# Minibinder substitutions against a Synechococcus oxidase family protein

The target is a pyridoxamine 5'-phosphate oxidase family protein from an unclassified Synechococcus.

Target sequence: MSAQEKLKALLEGQPVASLAVLDHGSPAVSLVPFVVQWDPLRFAIVISDLSSHTQALRADPRASLLIHEPPTPGDPRSNHALPRVMVSGKAQFLSRKEAQAQGFEALYRAKYEIAEMILGLADFHFCQITPTGGSFIQGFGQAFRLSGPNLDQLEHLGRS

Starting minibinder: NPPFILMAQLSDDPAERERRLRLARKLLEHNGIDVEAVLAGADGEAGAERALARAFDEFLFPQFDIEPPADFR

This is the structural model for those sequences.
């Protein structure tokens, strides 16, 4: 698989993202469900009005996502070289109509068993994160800066 | 006035209410929660629905990083 194909497989295959937000100016992290769309690359996270990160994003839309493979028990590389993507971006809350029109609702239903229940609860929202930049770590010595509308223009971060 | 997320949003339509409660039960069971134990102390049908909705909200809270409301029961 090419590095681009591995990046796509990671973004489409992982069940949750680590979300970093600014809560009254302080960094805060949490786990969120997410889906991706392409052309251009956009993330949608699904978050509750009762979660502190939701209120933080309404006040300050700056966000980062970390999406990584889980560690493999007994694998020496699993703690220090997890394949992972880090994305910086800006949050925008979507109405249900907007999320449906963008295809995020259908992707959420396909990815998460709980989606039928969550979509019937009024206090849950799709929040789109539009990337402004990112990096991809594929393993030891395989680090890339990401660019382009799908973050699929990879620049190797060696000594160059 | 239930403090539960699920109970607070159940439909007045009996068929839709029953459908949502069945879905909540299915999700709990698929995730290894012993629904029969949840229902064991419930008083009647209304008590059973409340116990199920409570168990579902407790299952939901950590998945979305929700702090349970102060009046959650």
């Amino acid at each position: 698989m090419s590095a681009q194909e591995k990046l796509k497989a990671l973004l489409e295959g992982q069940p949750v993202a680590s979300l970093a937000v600014l809560d009254h100016g302080s960094p805060a992290v949490s786990l969120v469900p997410f889906v991706v769309q392409w052309d251009p690359l956009r993330f949608a996270i699904v978050i509750s009005d009762l979660s502190s990160h939701t209120q933080a994003l309404r006040a300050d839309p700056r966000a980062s996502l970390l999406i990584h493979e889980p560690p493999t028990p007994g694998d020496p590389r699993s703690n220090h070289a997890l394949p992972r993507v880090m994305v910086s971006g800006k949050a925008q809350f979507l109405s249900r109509k907007e999320a449906q029109a963008q295809g995020f609702e259908a992707l959420y239903r396909a990815k998460y068993e709980i989606a039928e229940m969550i979509l019937g609860l009024a206090d849950f929202h799709f929040c789109q994160i539009t990337p402004t930049g990112g990096s991809f770590i594929q393993g030891f010595g395989q680090a890339f800066r990401l660019s382009g509308p799908n973050l699929d223009q990879l620049e190797h971060l060696g000594r160059s | 006035n239930p403090p539960f997320i699920l109970m607070a949003q159940l439909s007045d339509d009996p068929a839709e209410r029953e459908r949502r409660l069945r879905l909540a039960r299915k999700l709990l069971e698929h995730n290894g929660i012993d629904v029969e134990a949840v229902l064991a102390g419930a008083d009647g049908e209304a008590g059973a629905e409340r116990a199920l909705a409570r168990a579902f909200d407790e299952f939901l809270f950590p998945q979305f990083d929700i702090e349970p409301p102060a009046d959650f029961r």

All structures and binding outcomes here are computed predictions, not experimental measurements.

## Mutant 1

I5G+L6F is favored by the calculation over the starting design and becomes the baseline. In the binder's N-terminal loop, Ile5 packs against target Leu50, whereas Gly5 makes a backbone hydrogen bond to target Asp123. Phe6 keeps the contact Leu6 has with target Met117. Binder Phe4 now settles against target Leu50 and Asp123, and binder Leu27 reaches target Met117. Glycine's flexibility may let the loop reseat, though neither substitution is tested alone.

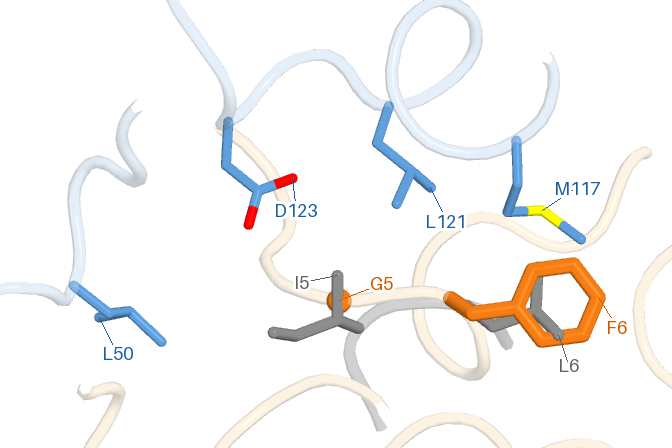
I5G+L6F near target Leu50, Met117, Leu121 and Asp123, with old side chains gray, new ones orange and target residues blue. Only one of the repeated predictions is pictured each time, with dashes for its possible hydrogen bonds; the description keeps to bonds found in a majority of the models.

## Mutant 2

D43E+I66A comes out far behind in the prediction, with no reliable placement on the target. In the baseline, the binder's loop residue Asp43 makes no lasting contact, while Ile66, in another loop, rests on target Ser48 and Leu50. Alanine offers less nonpolar surface there, but that alone need not explain so large a drop.

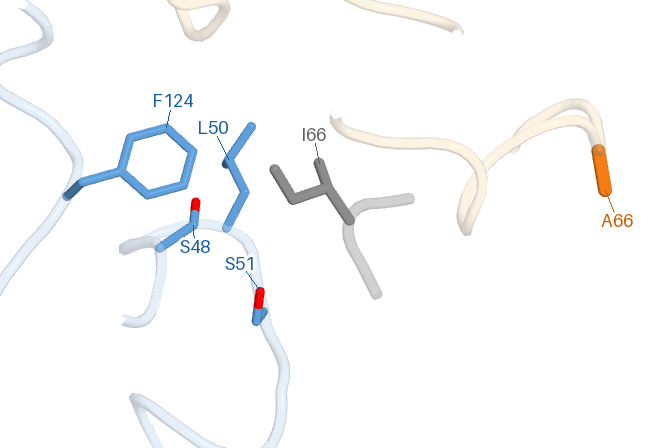
I66A superposed on the baseline pose, near target Ser48, Leu50, Ser51 and Phe124.

## Mutant 3

R20L+F59I+F64M is a much poorer predicted binder, and its pose is uncertain. Binder Arg20, in helix 1, normally lies against target Met117 and Gly120, while Phe59, in helix 3, only grazes target Ile114. Binder Phe64 nestles among target Pro33, Val46, Ile118 and Phe124. Flexible methionine may fill that hydrophobic pocket less well than a ring, although the other substitutions could also be responsible.

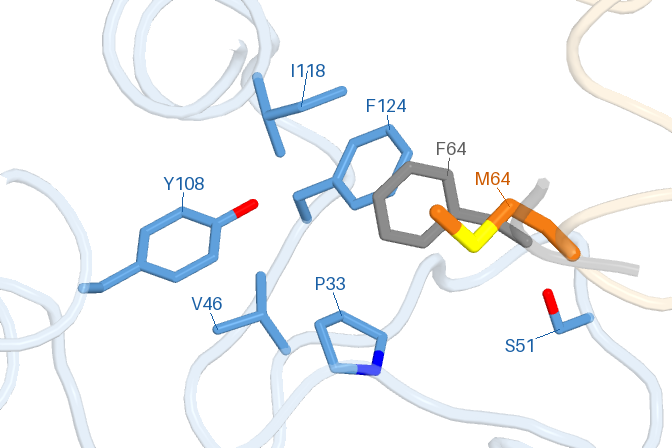
F64M among target Pro33, Val46, Ile118 and Phe124.

## Mutant 4

With F59W+F64L, predicted binding is sharply reduced. The binder's larger Trp59 packs properly on target Ile114, and its Leu60 picks up target Ile118. Leu64, however, keeps only target Phe124 from the pocket and loses the backbone hydrogen bond to target Ser51. Binder Asp65 also leaves target His53. The likeliest reading is that leucine underfills the pocket.

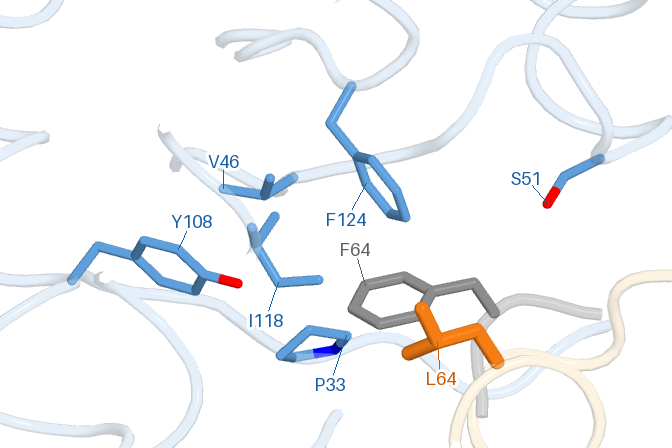
F64L with target Pro33, Val46, Ser51, Ile118 and Phe124.

## Mutant 5

M7S+D43E+I66A comes out ahead in the prediction and is the new baseline. Binder positions 7 and 43 have no steady target contact before or after. Ala66 lets go of target Ser48 but stays on Leu50. Binder Phe61 joins it there, and Phe59 closes on target Ile114, while Asp65 loses target His53. Only M7S separates this from mutant 2, so it matters in this combination, though its contacts do not explain why.

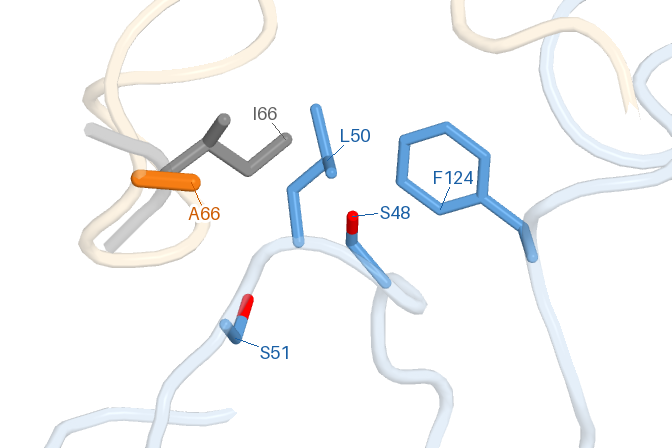
I66A beside target Ser48, Leu50, Ser51 and Phe124.

## Mutant 6

L23F+L60I is strongly disfavored by the calculation, which finds no convincing complex. In the baseline, binder Leu23 on helix 1 meets target Glu116 and Met117, and Leu60 on helix 3 meets target Ile118 and Phe124. Both replacements remain hydrophobic, so shape is the suspect: a ring may crowd the first site, or a beta-branched side chain may suit the second poorly.

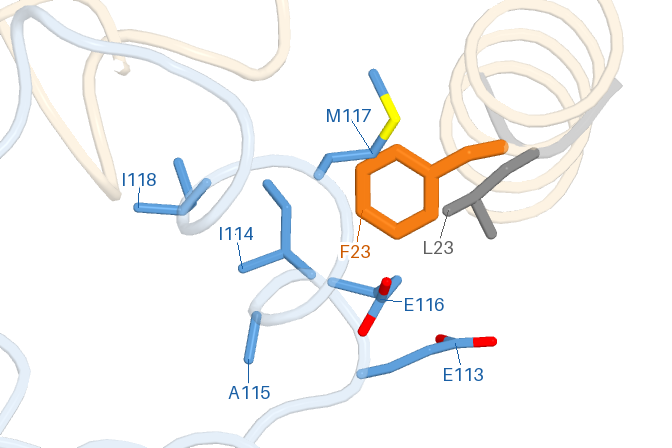
L23F overlaid on the baseline pose, beside target Glu113, Glu116 and Met117.

## Mutant 7

H30F+F56L is predicted to bind far more weakly, without a settled pose. The binder's His30, on helix 1, both packs against and hydrogen-bonds to target Glu113, and a phenylalanine side chain cannot make that bond. Binder Phe56, on helix 3, covers target Ile114 and Met117, where leucine would offer less surface. Either loss could account for the result.

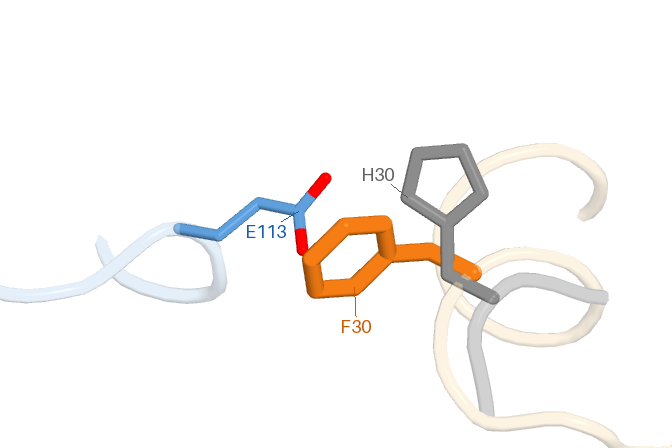
H30F superposed on the baseline pose, next to target Glu113.

## Mutant 8

F6L+A66I, which restores the starting residues at both positions, is a poorer predicted binder. Leu6 keeps target Met117 but lacks the reach of Phe6 to target Leu121. Ile66 regains target Ser48, yet binder Phe61 comes off target Leu50. Binder Leu27 and Arg20 also lose, respectively, packing and a hydrogen bond with target Met117. Extra bulk at 66 does not appear to offset these losses.

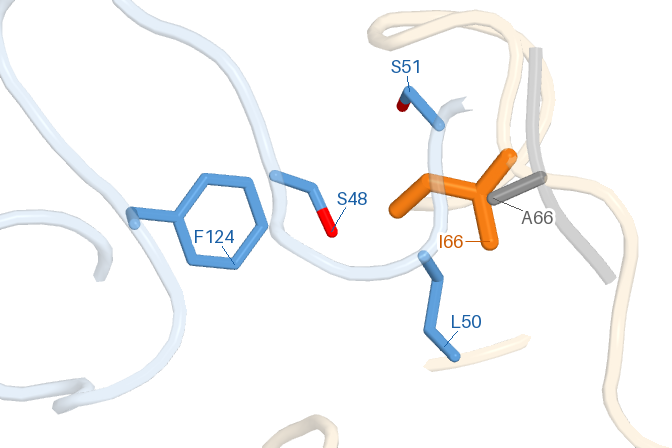
A66I near target Ser48, Leu50, Ser51 and Phe124.

## Mutant 9

Predicted binding falls steeply with F4H+F61L, and the binder has no dependable position. Its loop residue Phe4 ordinarily lies across target Asp49, Leu50 and Asp123, while Phe61 on helix 3 bridges target Leu50 and Phe124. With one ring made polar and the other replaced by a smaller side chain, target Leu50 probably loses much of its cover.

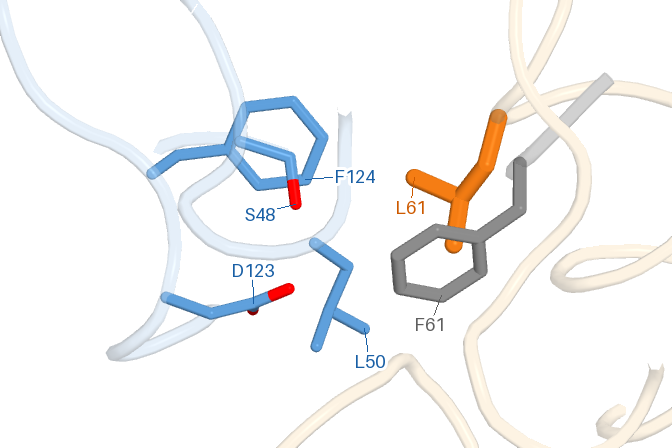
F61L with target Ser48, Leu50, Asp123 and Phe124.

## Mutant 10

The calculation heavily disfavors Q9R+R20H and leaves the complex poorly defined. Gln9, in the binder's N-terminal loop, packs on target Leu121 and hydrogen-bonds to target Asp123 and the Ala122 backbone. Binder Arg20 bonds to the backbone of target Met117 and Gly120. Histidine is probably too short to do the same, and arginine may not reproduce glutamine's geometry, despite the nearby acid.

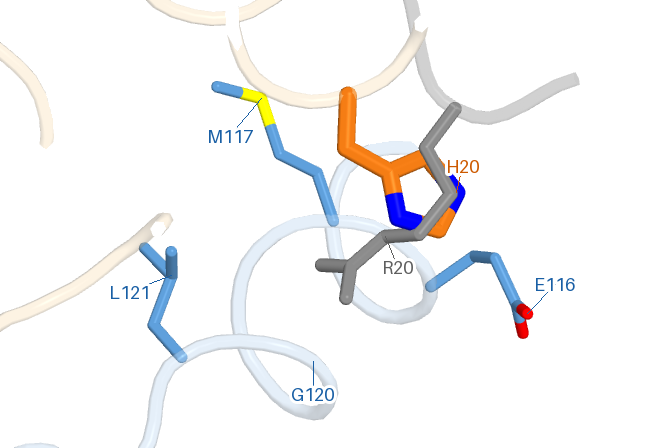
R20H beside target Glu116, Met117, Gly120 and Leu121.

## Mutant 11

F56I+Q63S trails the baseline by a wide margin in the prediction, with no trustworthy pose. Both positions are on binder helix 3. Gln63 merely brushes target Leu31 and Ile114, whereas Phe56 sits firmly on target Ile114 and Met117. Losing the ring is the more plausible cause, in line with mutant 7, though it is not isolated.

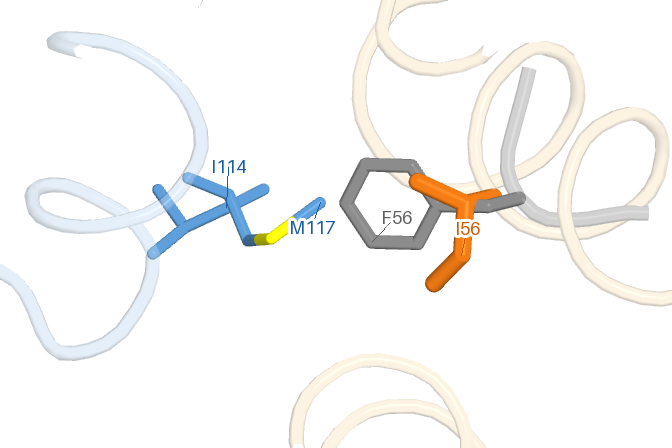
F56I overlaid on the baseline pose, with target Ile114 and Met117.

## Mutant 12

G5R+L23A+F59M is a far poorer predicted binder and does not dock convincingly. Arginine at binder position 5 might seem a good partner for target Asp123, but Gly5 bonds to it through the backbone, in a conformation a side chain could disturb. Alanine also removes most of the surface that binder Leu23 presents to target Glu116 and Met117, and methionine replaces the Phe59 ring on target Ile114.

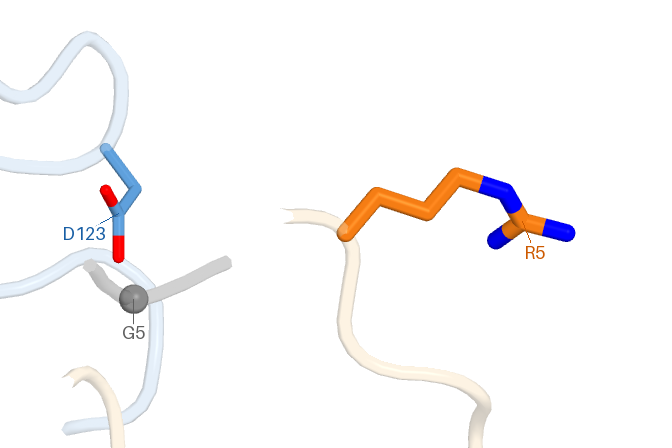
G5R superposed on the baseline pose, near target Asp123.

## Mutant 13

For F4Y+L27I, predicted binding is greatly reduced and the pose is unresolved. Tyrosine adds a hydroxyl to the binder ring lying on target Asp49, Leu50 and Asp123. Isoleucine moves the branch point of binder Leu27, on helix 1, which fits against target Glu113, Ile114 and Met117. Such conservative changes suggest that at least one site is sensitive to exact shape.

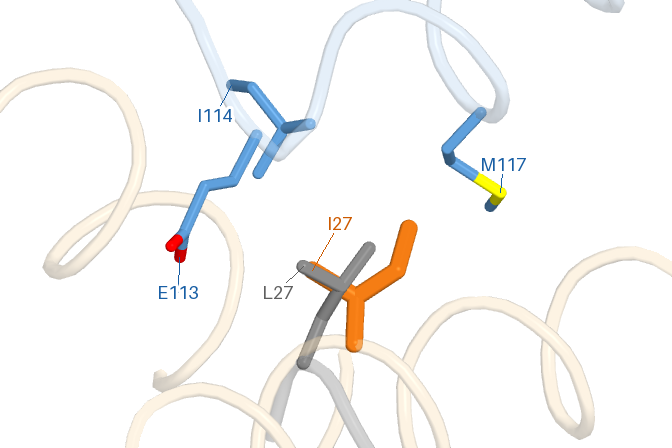
L27I against target Glu113, Ile114 and Met117.

## Mutant 14

F4Y+R20L comes out well behind in the prediction. Binder Tyr4 retains target Leu50 and Asp123 but not Asp49. Leu20 still touches target Met117, but cannot make arginine's hydrogen bonds and loses target Gly120. Further away, binder Leu27 leaves target Met117, His30 loses its bond to target Glu113, and Phe64 slips from target Val46. This pattern suggests that Arg20 helps hold helix 1 in register, though F4Y may contribute.

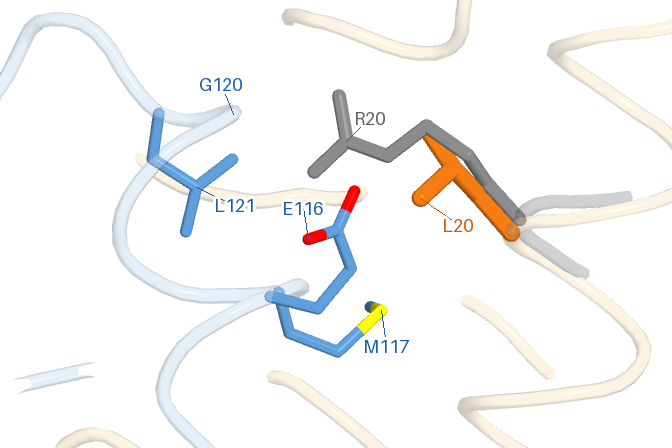
R20L near target Glu116, Met117, Gly120 and Leu121.

## Mutant 15

F4Y+R20Q+L27I is predicted to bind much more weakly, and no clear binding mode emerges. Adding R20Q does nothing to rescue the pair from mutant 13. Glutamine can donate hydrogen bonds, but it is neutral and shorter than binder Arg20, so it may fall short of the backbone at target Met117 and Gly120.

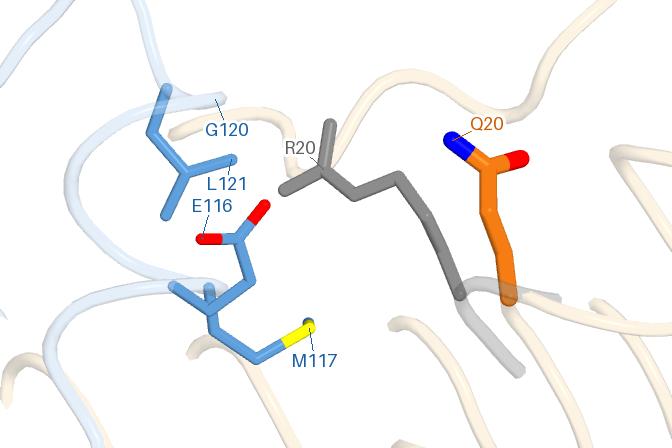
R20Q overlaid on the baseline pose, with target Glu116, Met117, Gly120 and Leu121.

## Mutant 16

F56L+D65N is markedly disfavored by the calculation, with no secure placement. The binder's loop residue Asp65 only skims target Ser30, Leu31, Ser51 and His53, although removing its charge could still matter. Once again, a large drop accompanies the loss of binder Phe56 from target Ile114 and Met117, which strengthens the case for that ring.

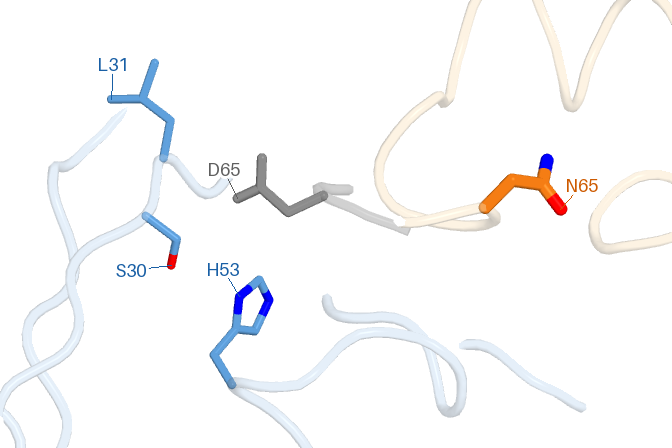
D65N superposed on the baseline pose, near target Ser30, Leu31 and His53.

## Mutant 17

F4Y+Q9R+R20G lands far behind in the prediction and yields no credible pose. Tyr4 and Arg9 alter the binder loop facing target Leu50 and Leu121 through Asp123. Gly20 removes the side chain that bonds to target Met117 and Gly120, and may also destabilize binder helix 1. The individual effects cannot be separated.

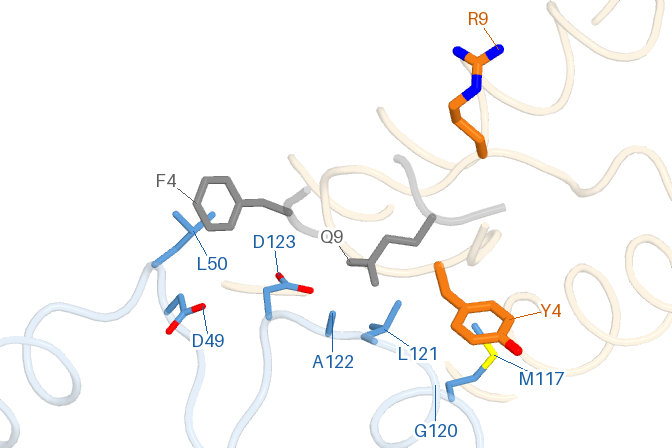
Q9R and F4Y overlaid on the baseline pose, with target Asp49, Leu50, Leu121, Ala122 and Asp123.

## Mutant 18

S7R+Q63L is a better predicted binder and takes over as the baseline. Like Ser7, binder Arg7 has no persistent target contact. Leu63 grazes target Ile114, as Gln63 does, and no longer brushes target Leu31. Binder Phe6 actually loses target Leu121, and Phe56 loses target Ile114. The contacts do not explain the gain, although leucine may better suit helix 3 and its nonpolar surroundings.

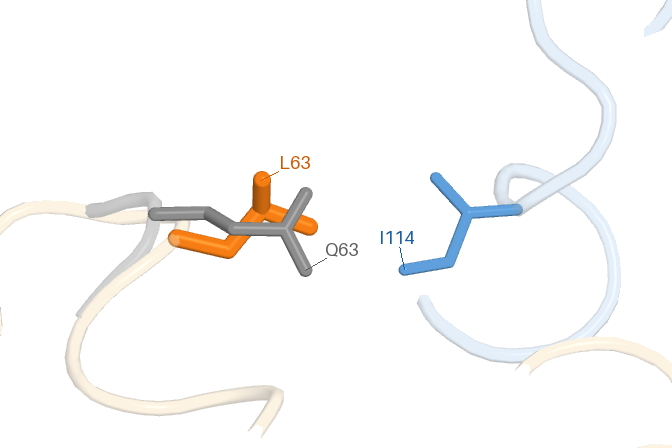
Q63L next to target Ile114.

## Mutant 19

R20Q+L27I+E67V is predicted to bind far more weakly, so the baseline stands. Binder Arg20 hydrogen-bonds to the backbone of target Glu116, Met117 and Gly120, whereas Gln20 scarcely reaches Met117. Ile27 keeps target Ile114 and Met117 but loses Glu113, and binder Phe64 loses target Val46. In the binder's C-terminal loop, Val67 preserves the backbone bond from position 67 to target Leu50, so the helix 1 substitutions are the likelier cause.

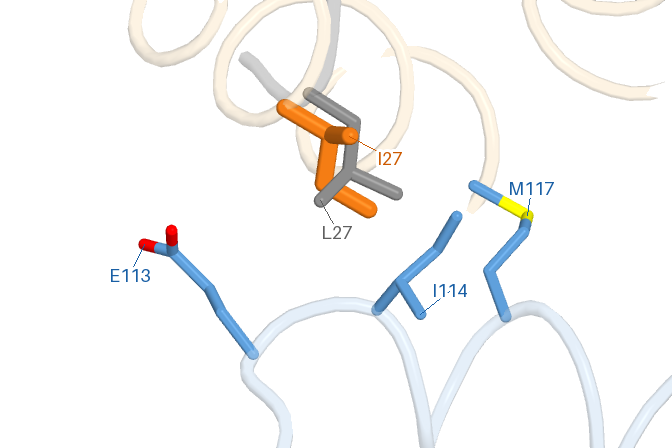
L27I with target Glu113, Ile114 and Met117.

## What the target wants from a binder

The best design is mutant 18, which carries I5G+L6F+M7R+D43E+Q63L+I66A relative to the start. It is a far better predicted binder than the starting design, with a confidently modelled interface.

Final minibinder: NPPFGFRAQLSDDPAERERRLRLARKLLEHNGIDVEAVLAGAEGEAGAERALARAFDEFLFPLFDAEPPADFR

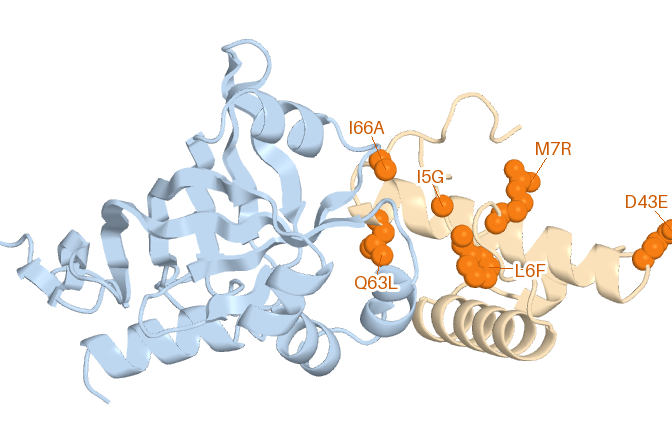
The whole final complex, with the target pale blue, the binder pale orange and side chains that differ from the start as orange spheres.

The predictions favor aromatic and aliphatic cover over the target's hydrophobic patches. Binder Phe64 fills the pocket of target Pro33, Val46, Ile118 and Phe124, with Leu60 alongside. The target helix bearing Ile114 and Met117 is covered by binder Phe6, Leu23, Leu27, Phe56 and Phe59. Target Leu50 is surrounded by binder Phe4, Phe61, Ala66 and Pro69, and a small residue can suffice at 66.

They also favor well-placed polar groups around that core. Binder position 20 appears to need arginine's long reach to the target backbone at Glu116, Met117 and Gly120. Binder Arg19 forms a salt bridge with target Glu116, and His30 bonds to target Glu113. Binder Gln9 and the Gly5 backbone engage target Asp123, while the backbones of binder Phe64 and Glu67 bond to target Ser51 and Leu50, respectively.

The changes to avoid, on these predictions, are shortening Arg20, replacing the rings at binder positions 56, 61 and 64, and assuming that lookalike swaps such as F4Y or L27I are harmless. Because substitutions come in groups, these assignments remain inferences. Binder positions 7, 43 and 63, which have little or no target contact, can accept change, but even there the predicted effect may depend on the accompanying substitutions.